The target is an XRE family transcriptional regulator from Mycobacteriales, or possibly one domain of it. The site is a helical surface bearing a histidine and a tryptophan, bordered by basic side chains, a loop and the N-terminal tail.

Target sequence: MPATPPLNATTRAFGERVRARRLELGLSQEAAAARCGIHWTQLGKVERGQRSLRLETIVKIAEGLDVDAGKLVSGLPTPA

Starting design, a 67-residue minibinder: MSRKEKIYKFAKMIIEDPDDDTDKELREVKKMLVKDGLGDEGWNEVMRMIKAIFDNDDDEAVYRKWN

This is the structural model for those sequences.
Amino acid sequence: MPATPPLNATTRAFGERVRARRLELGLSQEAAAARCGIHWTQLGKVERGQRSLRLETIVKIAEGLDVDAGKLVSGLPTPA
Amino acid sequence: MSRKEKIYKFAKMIIEDPDDDTDKELREVKKMLVKDGLGDEGWNEVMRMIKAIFDNDDDEAVYRKWN
């Protein structure tokens, strides 16, 4: 499908959860990124699985999307 | 390299950078873009192409159909 693959299975799964939550809230990437305190290009890459994030950034995303950080990270596959 | 090829190069450079320091990344890519002669209008076009790629999730299709 898209030309640029995700970094690994972990970042792909995390990105899918982030995208799903953003869409559940009815937010554009720009609006969601503003709530998270990150640039919209970073959020877009996160959703495509193209970022390996620092813990601080994960917490900011969870807070901005009004979701428990544990729901974003629990059960994620280990990277191959 | 054509202008369209340069725009795509810079868009992909941003999209594929795994580093979590977005502010530094955008500054460095913009510096390279200016050195390649593209200026503010080129930067805005790179941002538009990135948004189109995120909306479609098909980088090559966006490039093929770009202006």

All structures and binding outcomes here were predicted by computation, and none was measured.

In the starting model, the binder's helix 3 lay against the target's W40, and helix 2 met the target's H39 and Q42. The acidic loop after helix 1 ran along the target's R51 and R54, while binder residues D57 and D59 paired with the target's R48. Each round applied one or more swaps to the incumbent, the best design at that point.

Round 1 combined K51D and F54L in helix 3, and predicted binding was greatly reduced. The binder's K51 had formed a salt bridge with the target's E30 and leaned on its W40, while F54 had covered the target's W40, T41, G44 and R48. The variant could not be placed reliably, so its contacts are unknown. An aspartate facing a glutamate could be repulsive, and leucine offers less surface than phenylalanine, but this round did not separate the two effects.

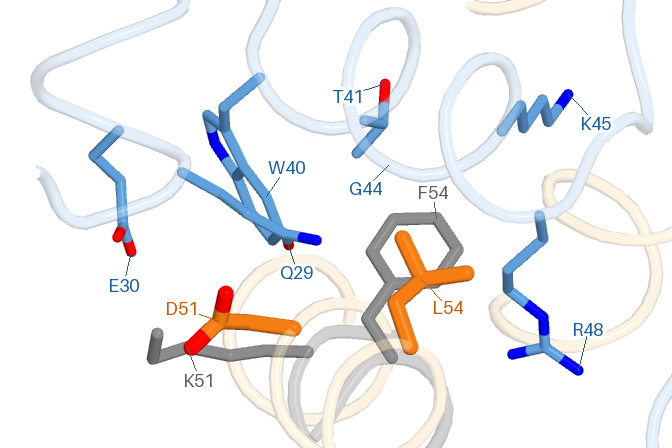
The K51D and F54L swaps, with old side chains in gray, new ones in orange, and target residues including E30, W40 and R48 in blue. Only one of the repeated predictions is pictured each time, with dashes for its possible hydrogen bonds; some don't hold up in repeat predictions, and the text doesn't count them.

Round 2 made F54L alone, which ranked worse. Leucine still reached the target's W40 and G44 and picked up K45, but it lost T41 and R48. The broad aromatic ring probably fills this patch better than a branched aliphatic group. The drop was smaller than in round 1, suggesting that K51D had added harm of its own.

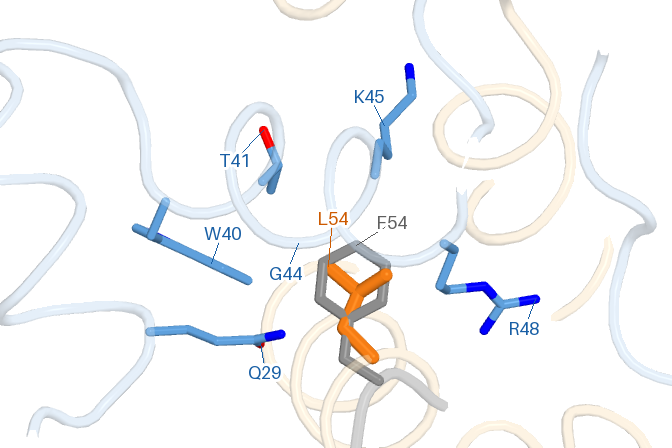
F54L beside the target's W40, T41, G44, K45 and R48.

In round 3, E25D in helix 2 gave a poorer predicted binder. Glutamate had formed salt bridges with the target's K45 and R51, whereas aspartate only grazed R51. Being a methylene shorter, it may have brought a charge to the interface without the reach to pair it.

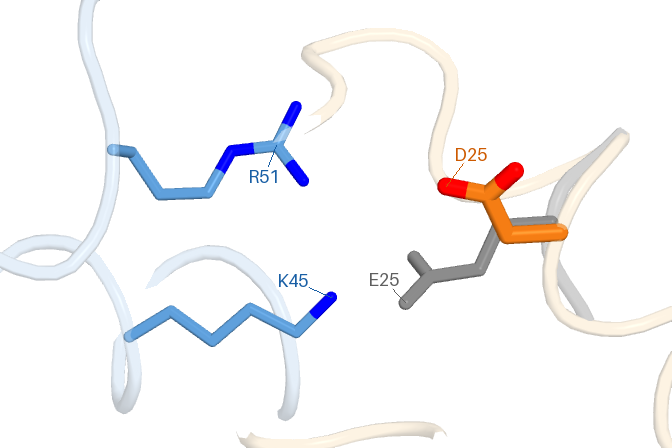
E25D with the target's K45 and R51.

Round 4 tried D59L in helix 4, and predicted binding was reduced. The aspartate had rested against the target's A3 and paired with its R48, while leucine made only glancing contact with the target's M1. Elsewhere, the binder's D57 lost its salt bridge to the target's R19, and I15 lost its backbone hydrogen bond to the target's Q50. Removing an acid beside an arginine was the likely cost.

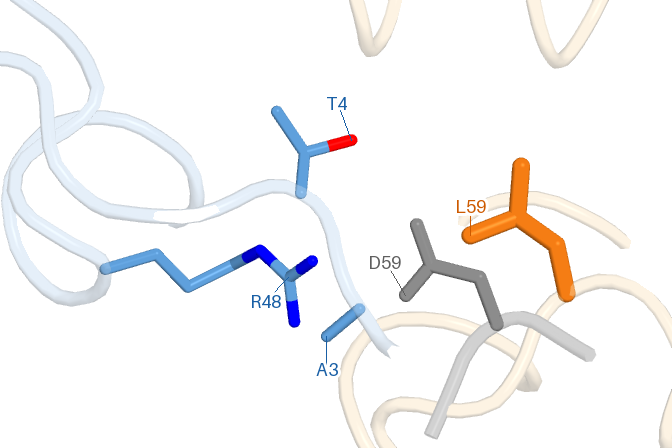
D59L near the target's A3, T4 and R48.

Round 5 paired the loop swaps P18G and W66L, which together were predicted to destabilize the complex. Proline had sat against the target's L7, and glycine instead made a backbone hydrogen bond to the target's R51. Binder position 66 had no consistent target contact before or after. A floppier loop or poorer packing within the binder could be responsible, and neither swap can be singled out.

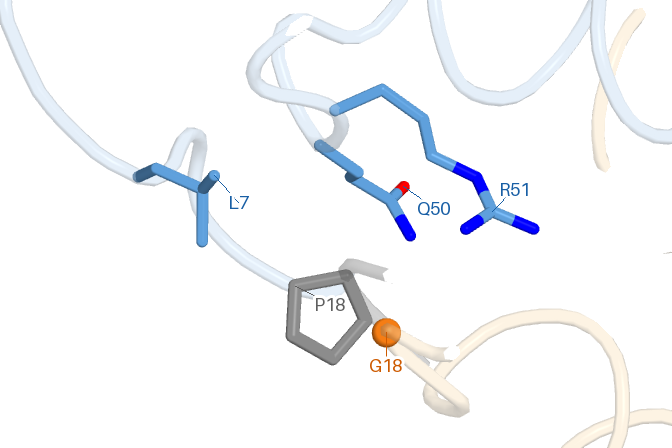
P18G with the target's L7, Q50 and R51.

With I53H in helix 3, the round 6 design ranked far worse. Isoleucine had only brushed the target's R48, and the variant had no dependable binding arrangement. So slight a contact does not explain the drop, although a polar ring may have disturbed the binder's own hydrophobic packing.

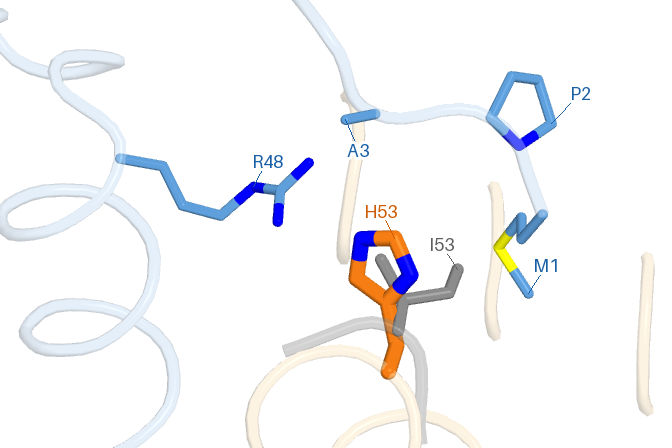
I53H alongside the target's M1, P2, A3 and R48.

Round 7 introduced D59V and produced a poorer predicted binder. Valine settled against the target's M1 and P2 but could not keep the salt bridge to its R48. Among other losses, the binder's D57 again parted from the target's R19. Taken with D59L, this suggests that nonpolar contact with the tail is no substitute for the charge pair.

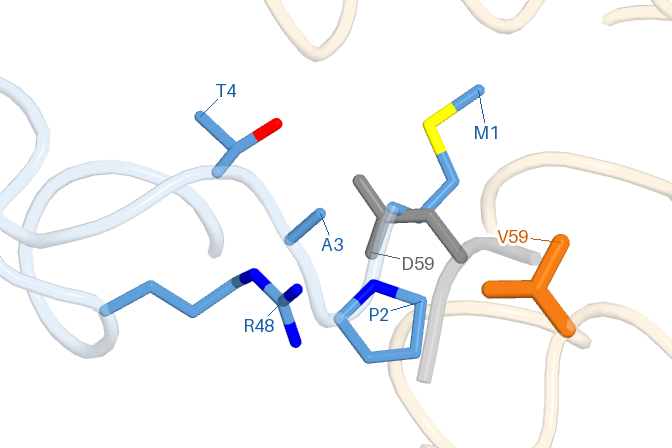
D59V with the target's R48 and tail residues M1 to T4.

Round 8 placed D17S in the loop after helix 1, and predicted binding was improved. The backbone hydrogen bond at this position moved from the target's R51 to its K45. Meanwhile, the binder's P18 left the target's L7, D20 stopped resting against the target's R54, and E25 lost its salt bridge to the target's R51. The contacts alone do not account for the gain, but a small neutral residue may have let a loop crowded with acids settle more comfortably. D17S was carried forward in the new incumbent.

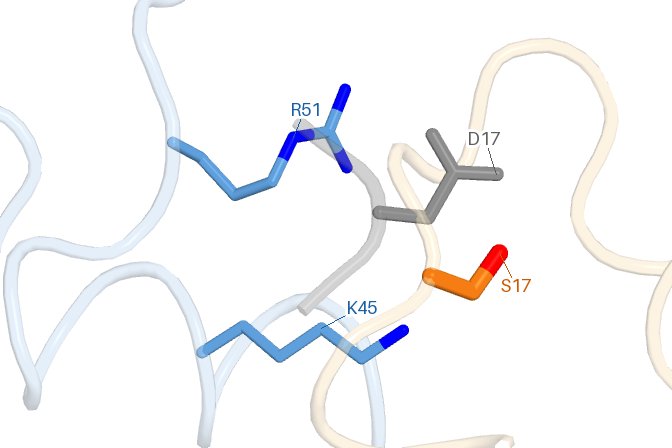
D17S beside the target's K45 and R51.

In round 9, E25L left predicted binding essentially unchanged. In this incumbent the glutamate paired only with the target's K45, which leucine just skimmed. That salt bridge therefore seemed dispensable. The contrast with E25D could reflect the altered loop, or the fact that leucine leaves no unpaired charge. The incumbent kept E25.

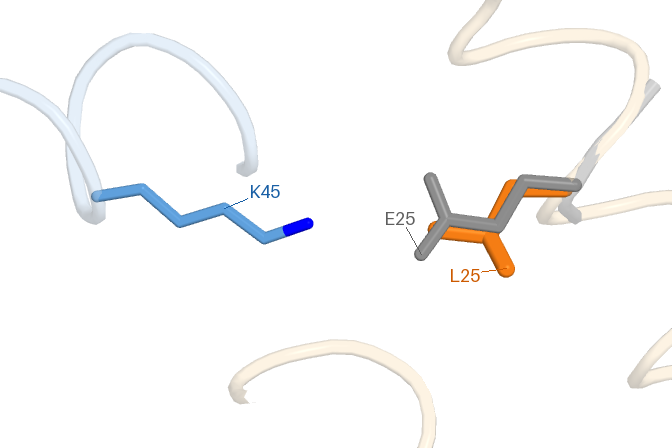
E25L next to the target's K45.

Round 10 brought P18D and D19E into the loop after helix 1, and the pair ranked better. Proline had by now been only lightly touching the target's R51, and the new aspartate made a backbone hydrogen bond to it. At binder position 19, glutamate kept a backbone hydrogen bond to that arginine, but gave up salt bridges with the target's K45 and R51 and close contact with its Q42 and K45. The loop's overall fit may have mattered more than those pairings, though neither swap was tested alone. Both joined the incumbent.

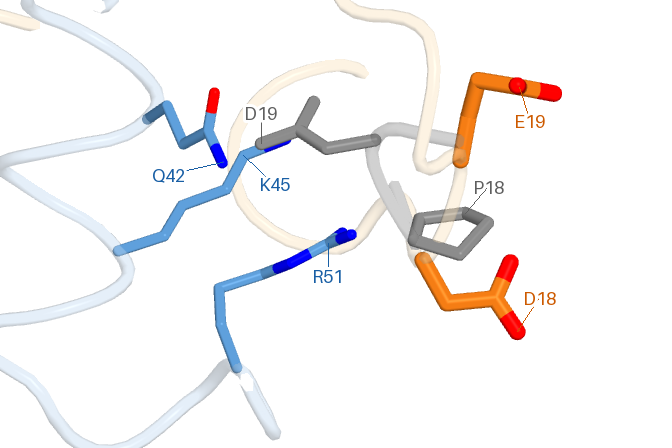
P18D and D19E with the target's Q42, K45 and R51.

The swap in round 11, L26A in helix 2, was predicted to destabilize the complex. Leucine had lain against the target's H39, whereas alanine made no lasting contact, and the nearby binder residue T22 lost its hydrogen bond to the target's Q42. A methyl group was probably too small to cover the histidine.

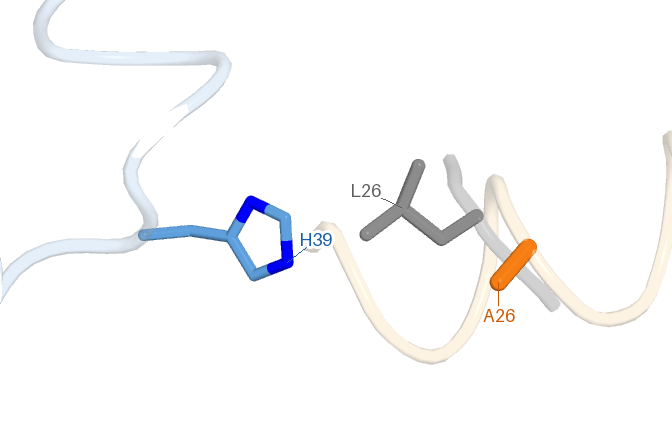
L26A and the target's H39.

Round 12 tested L26F, and the result was a far better predicted binder. Like leucine, phenylalanine contacted the target's H39, but its larger, flat face plausibly suits an imidazole ring better. That reading fits the order of alanine, leucine and phenylalanine at this position. Elsewhere, the binder's D18 gained contact with the target's L7, and K12 gained a hydrogen bond to the target's T4 while approaching the like charge of its R48. The binder's I15 lost its backbone hydrogen bond to the target's Q50. L26F became part of the incumbent.

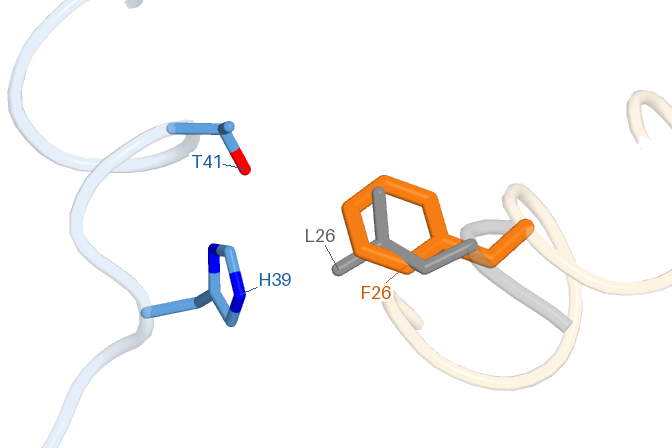
L26F with the target's H39 and T41.

Round 13 made the loop swap D18N, and predicted binding was reduced. In the incumbent, this aspartate nestled among the target's L7, R51 and S52, with a salt bridge to R51 and a hydrogen bond to the S52 backbone. Asparagine made only a backbone hydrogen bond to the same arginine. Because the two side chains are nearly the same size, the charge was probably what held this arrangement together.

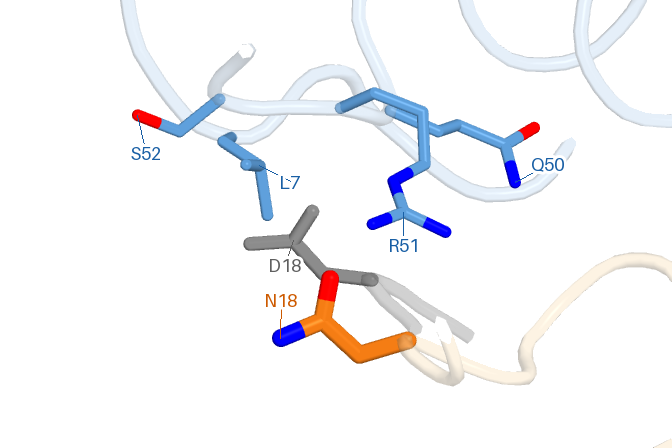
D18N among the target's L7, Q50, R51 and S52.

In round 14, D20Y in the loop and T22Y in helix 2 together ranked far worse. The binder's Y20 still touched the target's R54, but the aspartate's salt bridges to the target's R51 and R54 were gone. The binder's Y22 lay against the target's H39 and Q42 without threonine's hydrogen bond to Q42. Bulky rings appear to have been a poor exchange for compact polar partners, although the share due to each swap is unknown.

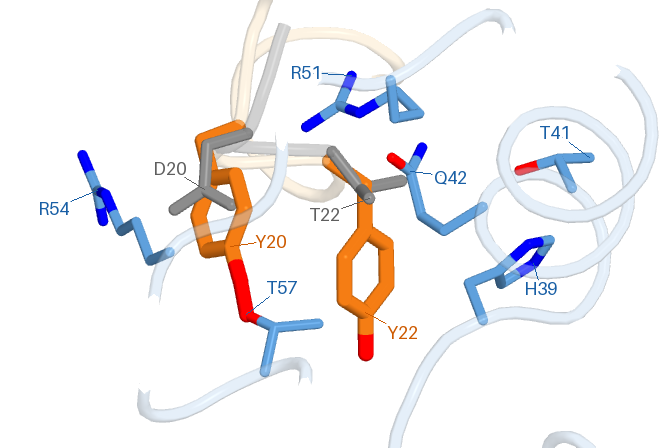
D20Y and T22Y with target residues including H39, Q42, R51 and R54.

Round 15 tried E19T in the loop, and it ranked about the same. Threonine preserved the backbone hydrogen bond to the target's Q42 and added one to its R51. With this position interacting through the backbone, side-chain identity seemed to matter little. The incumbent retained E19.

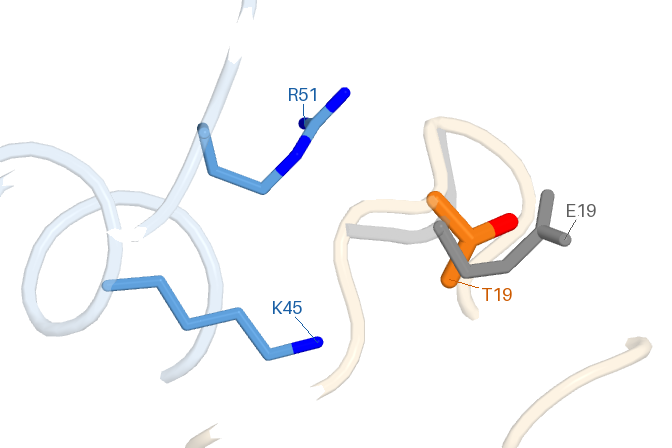
E19T near the target's K45 and R51.

Round 16 put K12Y in helix 1, and predicted binding was sharply reduced. Lysine had hydrogen bonded to the target's T4 despite sitting close to its positively charged R48. Tyrosine removed that like-charge pairing but made only faint contact with the target's A3, T4 and R48. The binder's D18 also lost its snug fit against the target's L7 and R51 and its hydrogen bond to the S52 backbone. The lysine may thus help hold the target's tail in a position that also suits the binder's loop.

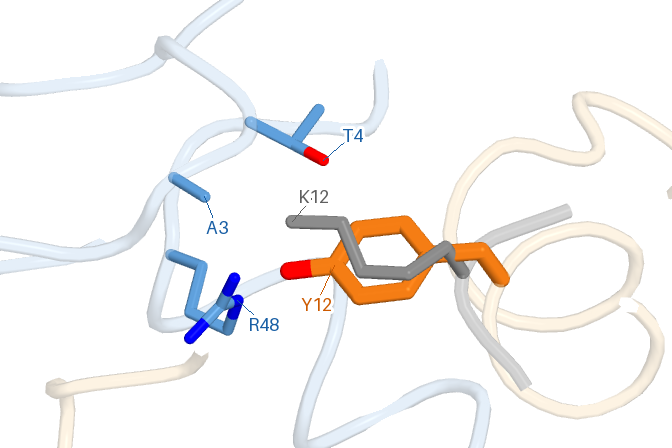
K12Y beside the target's A3, T4 and R48.

The best design overall was the incumbent from round 12, carrying D17S, P18D, D19E and L26F. It ranked far better than the start, and its interface was predicted with confidence.

Final sequence: MSRKEKIYKFAKMIIESDEDDTDKEFREVKKMLVKDGLGDEGWNEVMRMIKAIFDNDDDEAVYRKWN

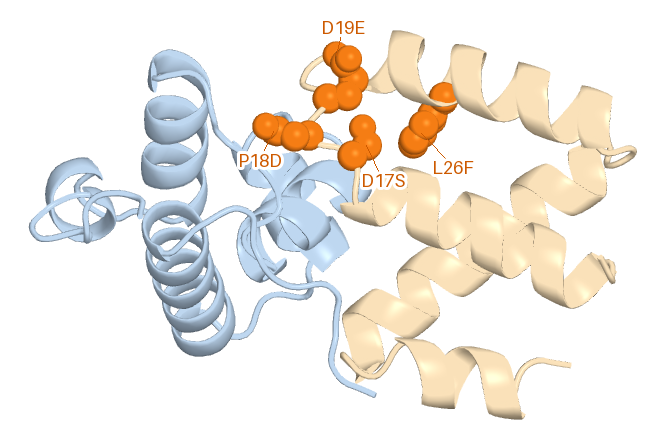
The whole final complex, with the target in pale blue, the binder in pale orange, and side chains that differ from the start as orange spheres.

Taken together, the predictions favor a binder that meets this target's exposed rings with aromatic side chains and its arginines with acids. Phenylalanine was the preferred residue tried at binder position 26, against the target's H39, and at position 54, across the target's W40 and its neighbors. Aspartate was preferred at binder position 18, by the target's R51 and S52, and at position 59, by the target's R48. The models also favor serine over aspartate at binder position 17, and lysine at position 12 to reach the target's T4. Paired swaps give less direct support for keeping the binder's K51 opposite the target's E30, D20 opposite the target's R51 and R54, and T22 opposite the target's Q42.

Binder positions 19 and 25 were more forgiving in later incumbents, accepting threonine and leucine respectively, though a shorter acid at 25 ranked worse in the starting design. The predictions argue against shrinking the side chains at 26 or 54, neutralizing the acids at 18 or 59, placing tyrosine at 12 or at both 20 and 22, and replacing the binder's I53 with histidine, even though that isoleucine scarcely met the target.